# Shaping a minibinder against NusG

A binder for this site on NusG, a transcription termination/antitermination protein from Bacillota, faces mixed chemistry. Aliphatic and aromatic side chains lie beside charged groups and exposed backbone, and covering the first kind risks stripping water from the second.

Target sequence: MSDTAKWYVVHTYSGYENKVATNLEKMVENRRLQDLIEEIIIPTEKVIEVKDNKRKEIERKVFPGYVLVKMTMTDESWYVVRNTRGVTGFVGTTTKPIPLTQEEVDRLGVETREIIIDYVVGDNVKIVGGPLAGFVGTVEEIDKEKQKVKVKVSMFGRETTAELEVGEATPL

Starting binder, 69 residues: DEALHAFVMVFHFILVRQMMRELAGRGPPSDEQLLRHYRKIMRENRMPAELQVMLDREMRKWIRRMRNQ

All structures and binding outcomes here are computational predictions, not measurements. The variants form a ranked series, in which each step mutates the best binder so far, called the reference, and is compared with it.

## The N-terminus and first helix

Problem: Binder Phe13 rests against target Glu104. Would the F13I variant be a stronger or a weaker candidate for binding?

Solution: Weaker, the prediction says. No reliable pose emerges, so contacts cannot explain the loss, though a side chain that branches beside the backbone may fit poorly here.

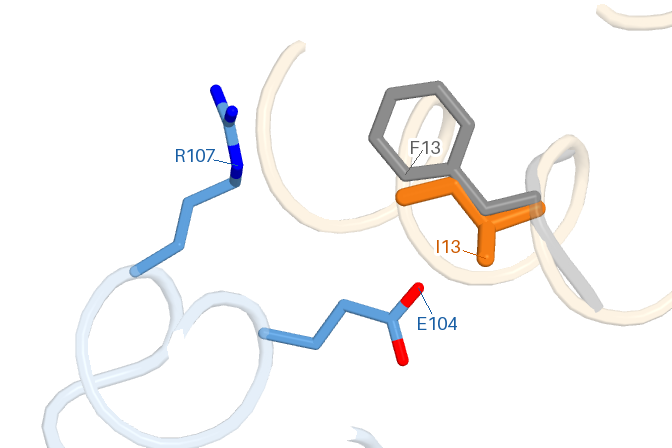
F13I laid onto the earlier pose, with the old side chain gray, the new one orange, and target Glu104 and Arg107 blue. Only one of the repeated predictions is pictured each time, with dashes for its possible hydrogen bonds; a bond that most other predictions lack is treated as absent in the text.

Problem: Binder Asp1 lies in a loop near target Glu45, which is also negative. Would D1S bind less well than the reference?

Solution: No, it is predicted to bind better, and becomes the reference. Ser1 hydrogen-bonds to Glu45, probably replacing repulsion with attraction.

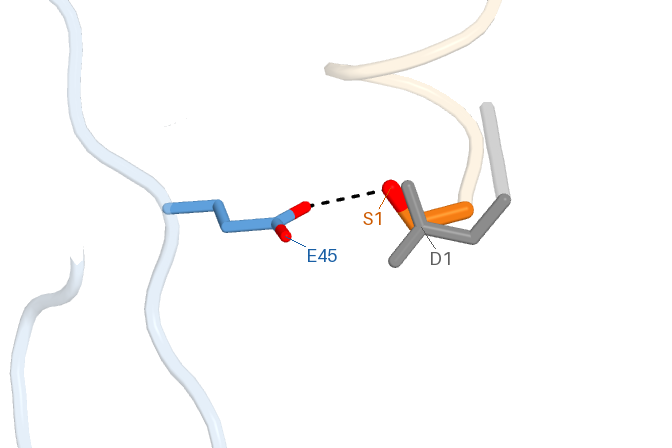
D1S beside target Glu45.

Problem: Binder Val10 nestles against target Leu100, Glu104 and Leu108. Would V10F be expected to raise or lower binding?

Solution: Lower it sharply, by prediction. The variant cannot be placed with confidence; the ring may be too large for the space valine fills.

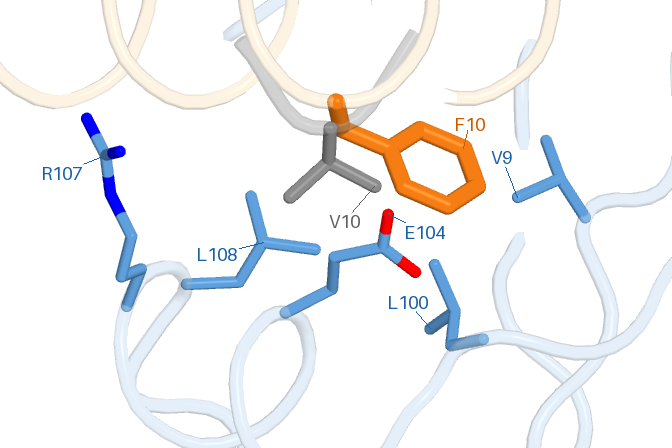
V10F among target Leu100, Glu104 and Leu108.

Problem: Binder Phe11 meets Val9 and Tyr66 on the target's strands. Suppose F11L were introduced: what would happen to binding?

Solution: Predicted binding improves greatly, and the mutation is kept. Leu11 retains target Val9 and trades Tyr66 for Val91. Binder Leu4, Met47 and Pro48 gain contacts with target Val62, Val91 and Phe63, respectively, suggesting that a smaller hydrophobic group lets the whole binder settle better.

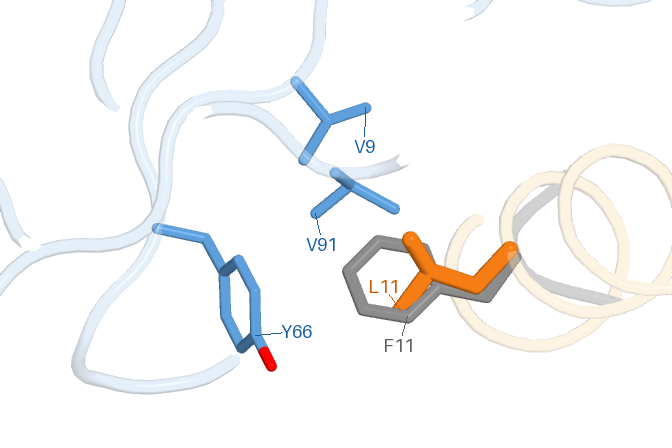
F11L with target Val9, Tyr66 and Val91.

Problem: Binder Phe7 touches target Val62, Phe63, Tyr66 and Leu108. How would you characterise the effect of F7Q?

Solution: Very unfavourable: computed binding suffers badly, and the pose is uncertain. A polar amide is presumably a poor substitute for a ring in this hydrophobic cluster.

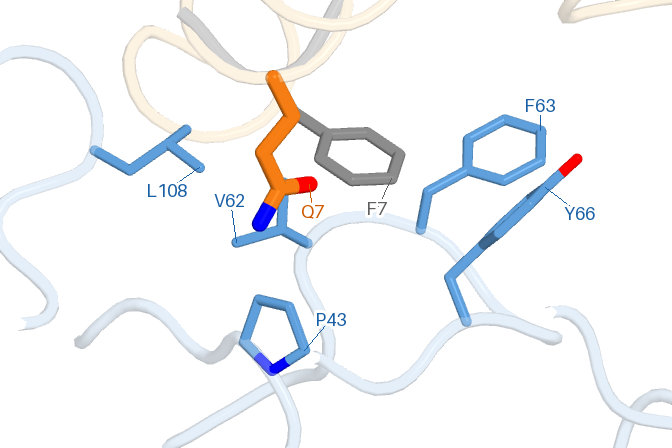
F7Q laid onto the earlier pose, among target Val62, Phe63, Tyr66 and Leu108.

Problem: Binder Ala6 touches target Arg107, while binder Val10 meets target Leu100, Glu104 and Leu108. Would A6P+V10T be a stronger or a weaker candidate?

Solution: Weaker, as modelled. Pro6 keeps Arg107, but Thr10 loses Leu108. Despite some new contacts along the helix, binder Ser1 and Ala3 lose theirs. Proline may distort the helix, or threonine may be too polar; this step cannot separate the two.

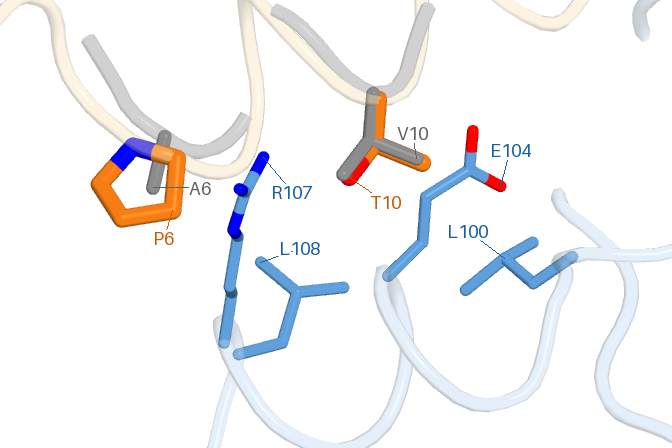
A6P+V10T with target Leu100, Glu104, Arg107 and Leu108.

## Around the target's strands

Problem: Binder Leu11 sits against target Val9 and Val91. Would L11E bind less well than the reference?

Solution: Yes, far less well in the prediction, which finds no dependable pose. Burying a carboxylate between valines would likely cost it its water with nothing in return.

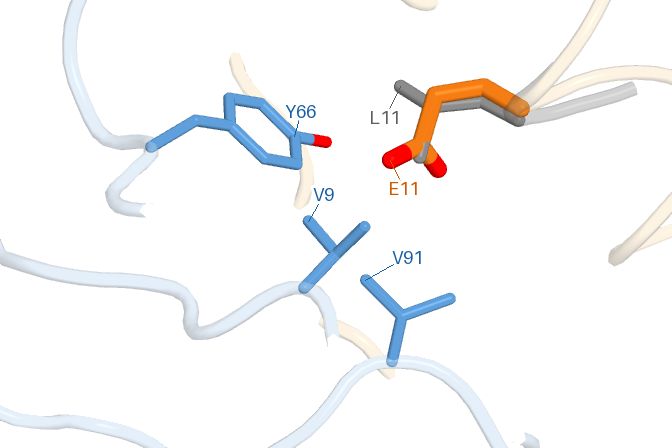
L11E near target Val9, Tyr66 and Val91.

Problem: Met47, in a binder loop, contacts target Val91. Would M47L raise or lower binding?

Solution: It is expected to lower it. Leu47 only grazes target Tyr66, perhaps because it lacks the reach and flexibility that bring methionine to Val91.

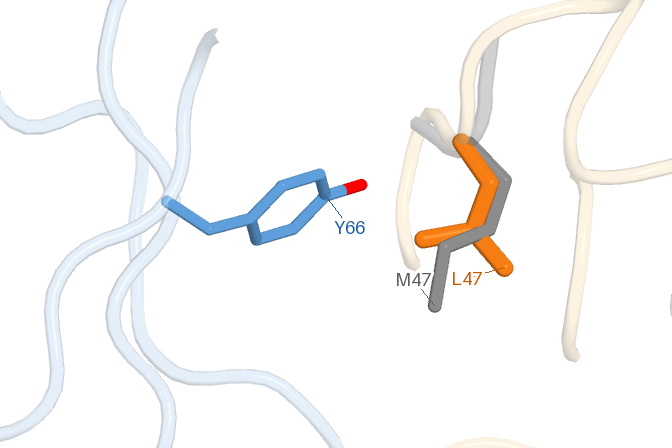
M47L near target Tyr66, with the old binder laid onto the new pose.

Problem: Ala3, early in the binder's first helix, touches target Glu45 and Val62. What would happen if A3F were introduced?

Solution: Modelled binding weakens greatly. Phe3 adds target Pro43 and Leu108, but binder Met47 and Pro48 lose target Val91 and Phe63, respectively. The ring may win local contact by levering the binder out of position.

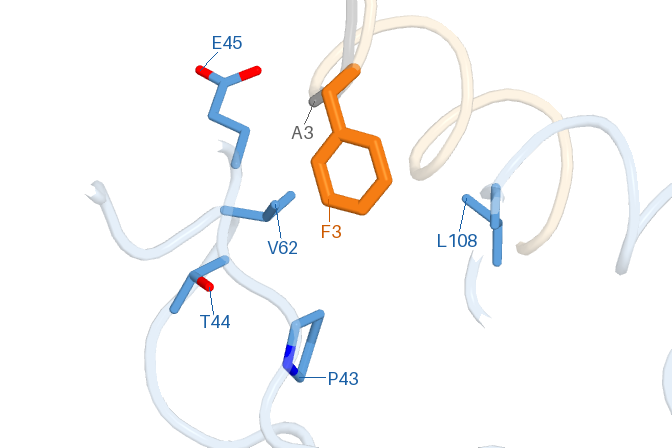
A3F with target Pro43, Glu45, Val62 and Leu108.

## The flanks of the first helix

Problem: Binder Phe13 still leans on target Glu104. What is the effect of F13S?

Solution: Neutral: predicted binding is about the same, and the reference stays. Ser13 hydrogen-bonds to Glu104 and to the backbone of target Gly130. Binder Ile14 and Gln18 gain contacts while Met47, Pro48 and Met54 lose some, so the changes may cancel. The ring appears dispensable.

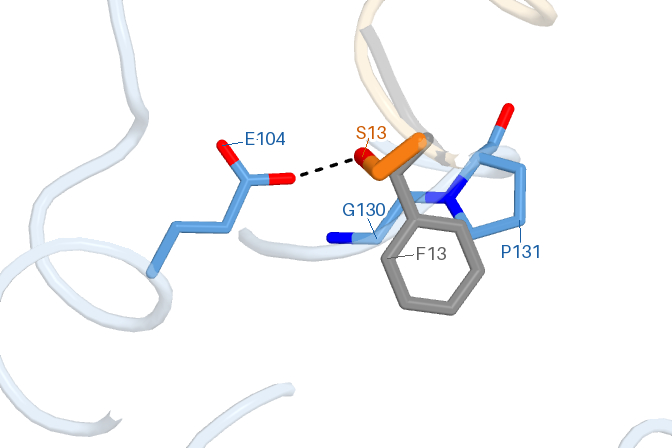
F13S with target Glu104, Gly130 and Pro131, the old binder laid onto the new pose.

Problem: Binder Ala3 meets target Glu45 and Val62, and Glu50, in the binder's third helix, meets target Phe63. Would A3L+E50D be a stronger or a weaker candidate?

Solution: Weaker, by prediction. Leu3 touches target Val62 and Leu108, Asp50 keeps Phe63, and binder Met47 loses target Val91. The echo of A3F suggests that bulk at position 3 is unwelcome, although E50D may contribute.

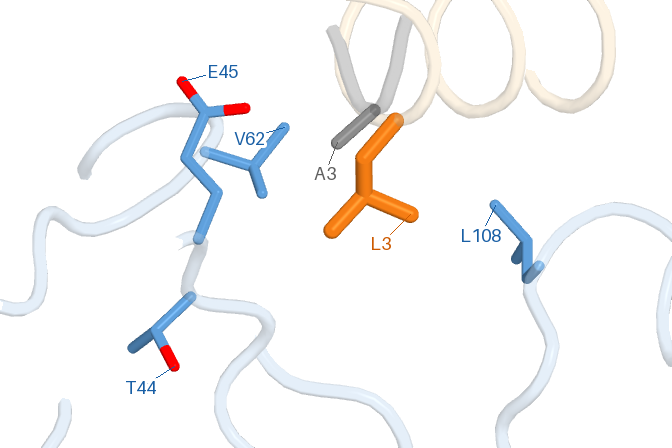
A3L near target Glu45, Val62 and Leu108.

Problem: Binder Arg17 forms a salt bridge with target Glu104 and a hydrogen bond to the backbone of target Pro99. Would R17Y bind less well?

Solution: Yes, it is predicted to bind much less well, and no trustworthy pose is found. Uncharged tyrosine cannot form the salt bridge, and its rigid ring may miss the backbone partner.

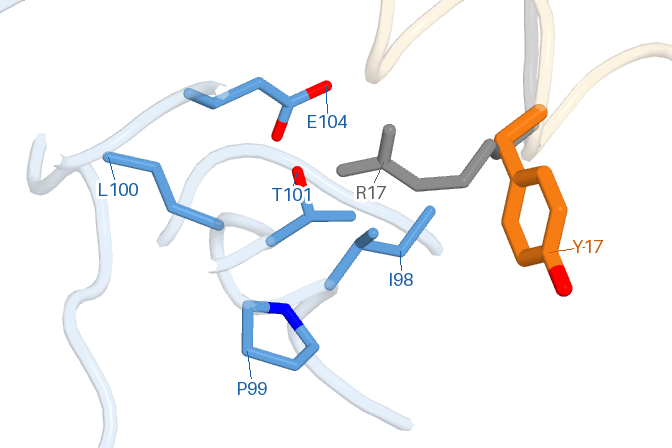
R17Y laid onto the earlier pose, near target Ile98, Pro99 and Glu104.

Problem: Binder Leu15 just brushes target Val91. Would L15Y raise or lower binding?

Solution: Lower it steeply, as computed. Tyr15 makes fuller contact with Val91, and binder Ile14 and Arg21 gain contacts too. However, binder Leu11 and Met47 lose target Val9 and Val91, and binder Asn45 loses its hydrogen bond to the backbone of target Gly92. The larger ring seems to displace more useful interactions.

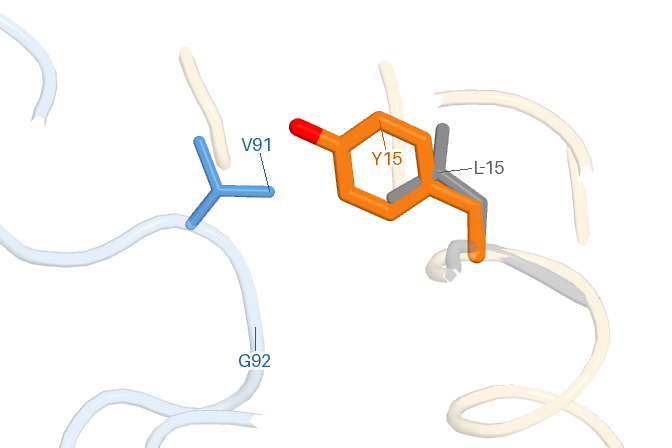
L15Y beside target Val91 and Gly92.

## The rim and outer surface

Problem: Binder Ser1 hydrogen-bonds to target Glu45. Suppose S1F were introduced: what would follow?

Solution: Binding is expected to weaken. Phe1 hardly reaches Glu45, and contacts elsewhere shift both ways. Loss of the hydroxyl's hydrogen bond is a plausible cause.

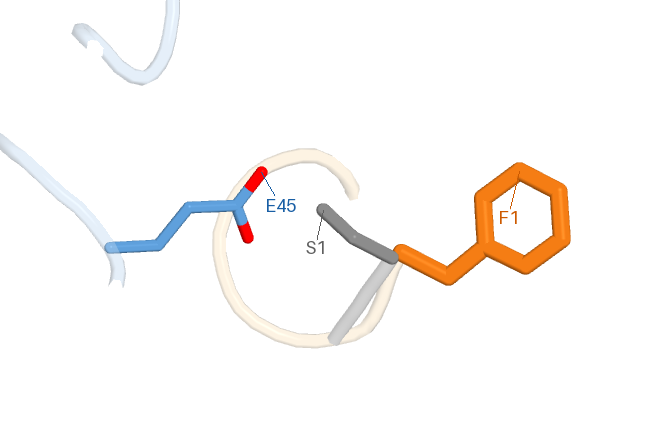
S1F beside target Glu45.

Problem: Binder Ala6 lies against target Arg107. How would you characterise A6T?

Solution: Neutral: modelled binding is essentially unaltered, so alanine stays. Thr6 keeps Arg107 and adds target Leu108, while binder Ile14 gains target Leu100. There appears to be room for threonine, but little reward.

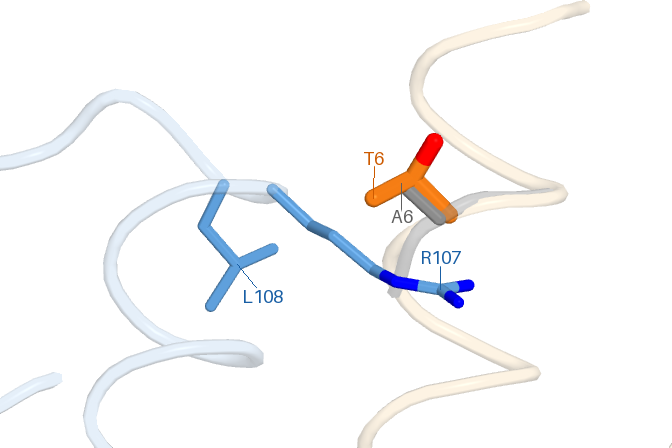
A6T with target Arg107 and Leu108.

Problem: Binder Phe13 touches target Glu104, while Arg36, in the binder's second helix, has no lasting target contact. Would F13G+R36Q be a stronger or a weaker candidate?

Solution: Stronger, by prediction, and both mutations enter the reference. Gly13 scarcely meets Glu104, and Gln36 has no steady partner. Binder Met9 gains target Arg107 and binder Ile14 gains target Val9 and Val91, while binder Pro48 and Met54 lose contacts. Removing the ring may let the helix resettle, but neither mutation is tested alone.

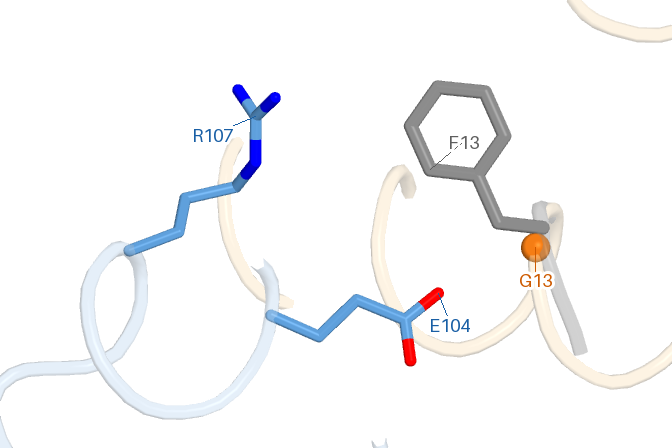
F13G near target Glu104 and Arg107.

Problem: Pro29, in a binder loop, makes no consistent contact with the target. Would P29F bind less well than the reference?

Solution: No, it is predicted to bind about as well, and the reference stays. Phe29 also finds no steady partner, which probably explains the indifference.

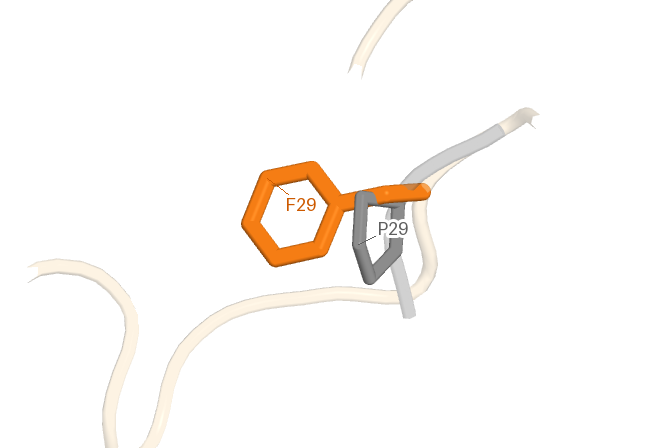
P29F, with no target residue close enough to draw.

## The whole interface

The best design carries D1S+F11L+F13G+R36Q. It has a confidently modelled interface and is predicted to bind far better than the starting binder.

Final sequence: SEALHAFVMVLHGILVRQMMRELAGRGPPSDEQLLQHYRKIMRENRMPAELQVMLDREMRKWIRRMRNQ

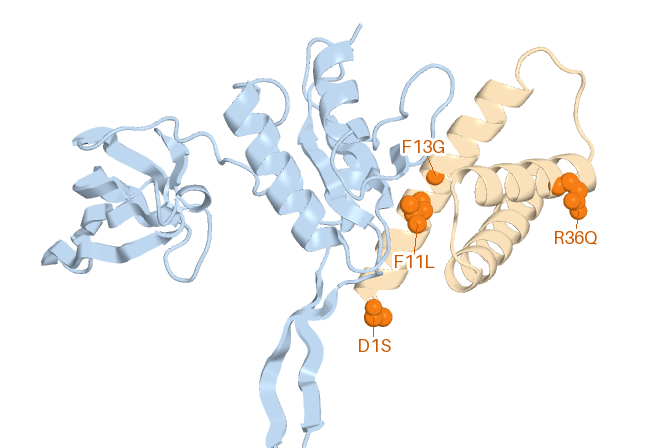
The final complex, with the target pale blue, the binder pale orange and side chains that differ from the start as orange spheres.

The predictions favour a first helix whose hydrophobic face is closely matched in size to the target. Binder Phe7 supplies a ring to target Val62, Phe63, Tyr66 and Leu108. Compact binder Val10 fits beside target Leu100 and Leu108, and binder Leu11 and Ile14 cover target Val9, with leucine preferred over phenylalanine at position 11. Farther along the binder, Pro48, Glu50 and Leu51 gather at target Phe63.

Around this core, the favoured design pairs polar groups: binder Ser1 with target Glu45, binder Arg17 with target Glu104 and the Pro99 backbone, and binder Gln18 and Asn45 with the backbone of target Thr93 and Gly92. In the binder, position 3 fares best as alanine and position 47 as methionine, while position 13 needs no large side chain.

The predictions argue against glutamine at binder position 7, negative charge at 1 or 11, isoleucine at 13, and aromatic replacements at 1, 3, 10, 15 or 17. Above all, they discourage bulk that gains a local contact at the expense of the fit elsewhere.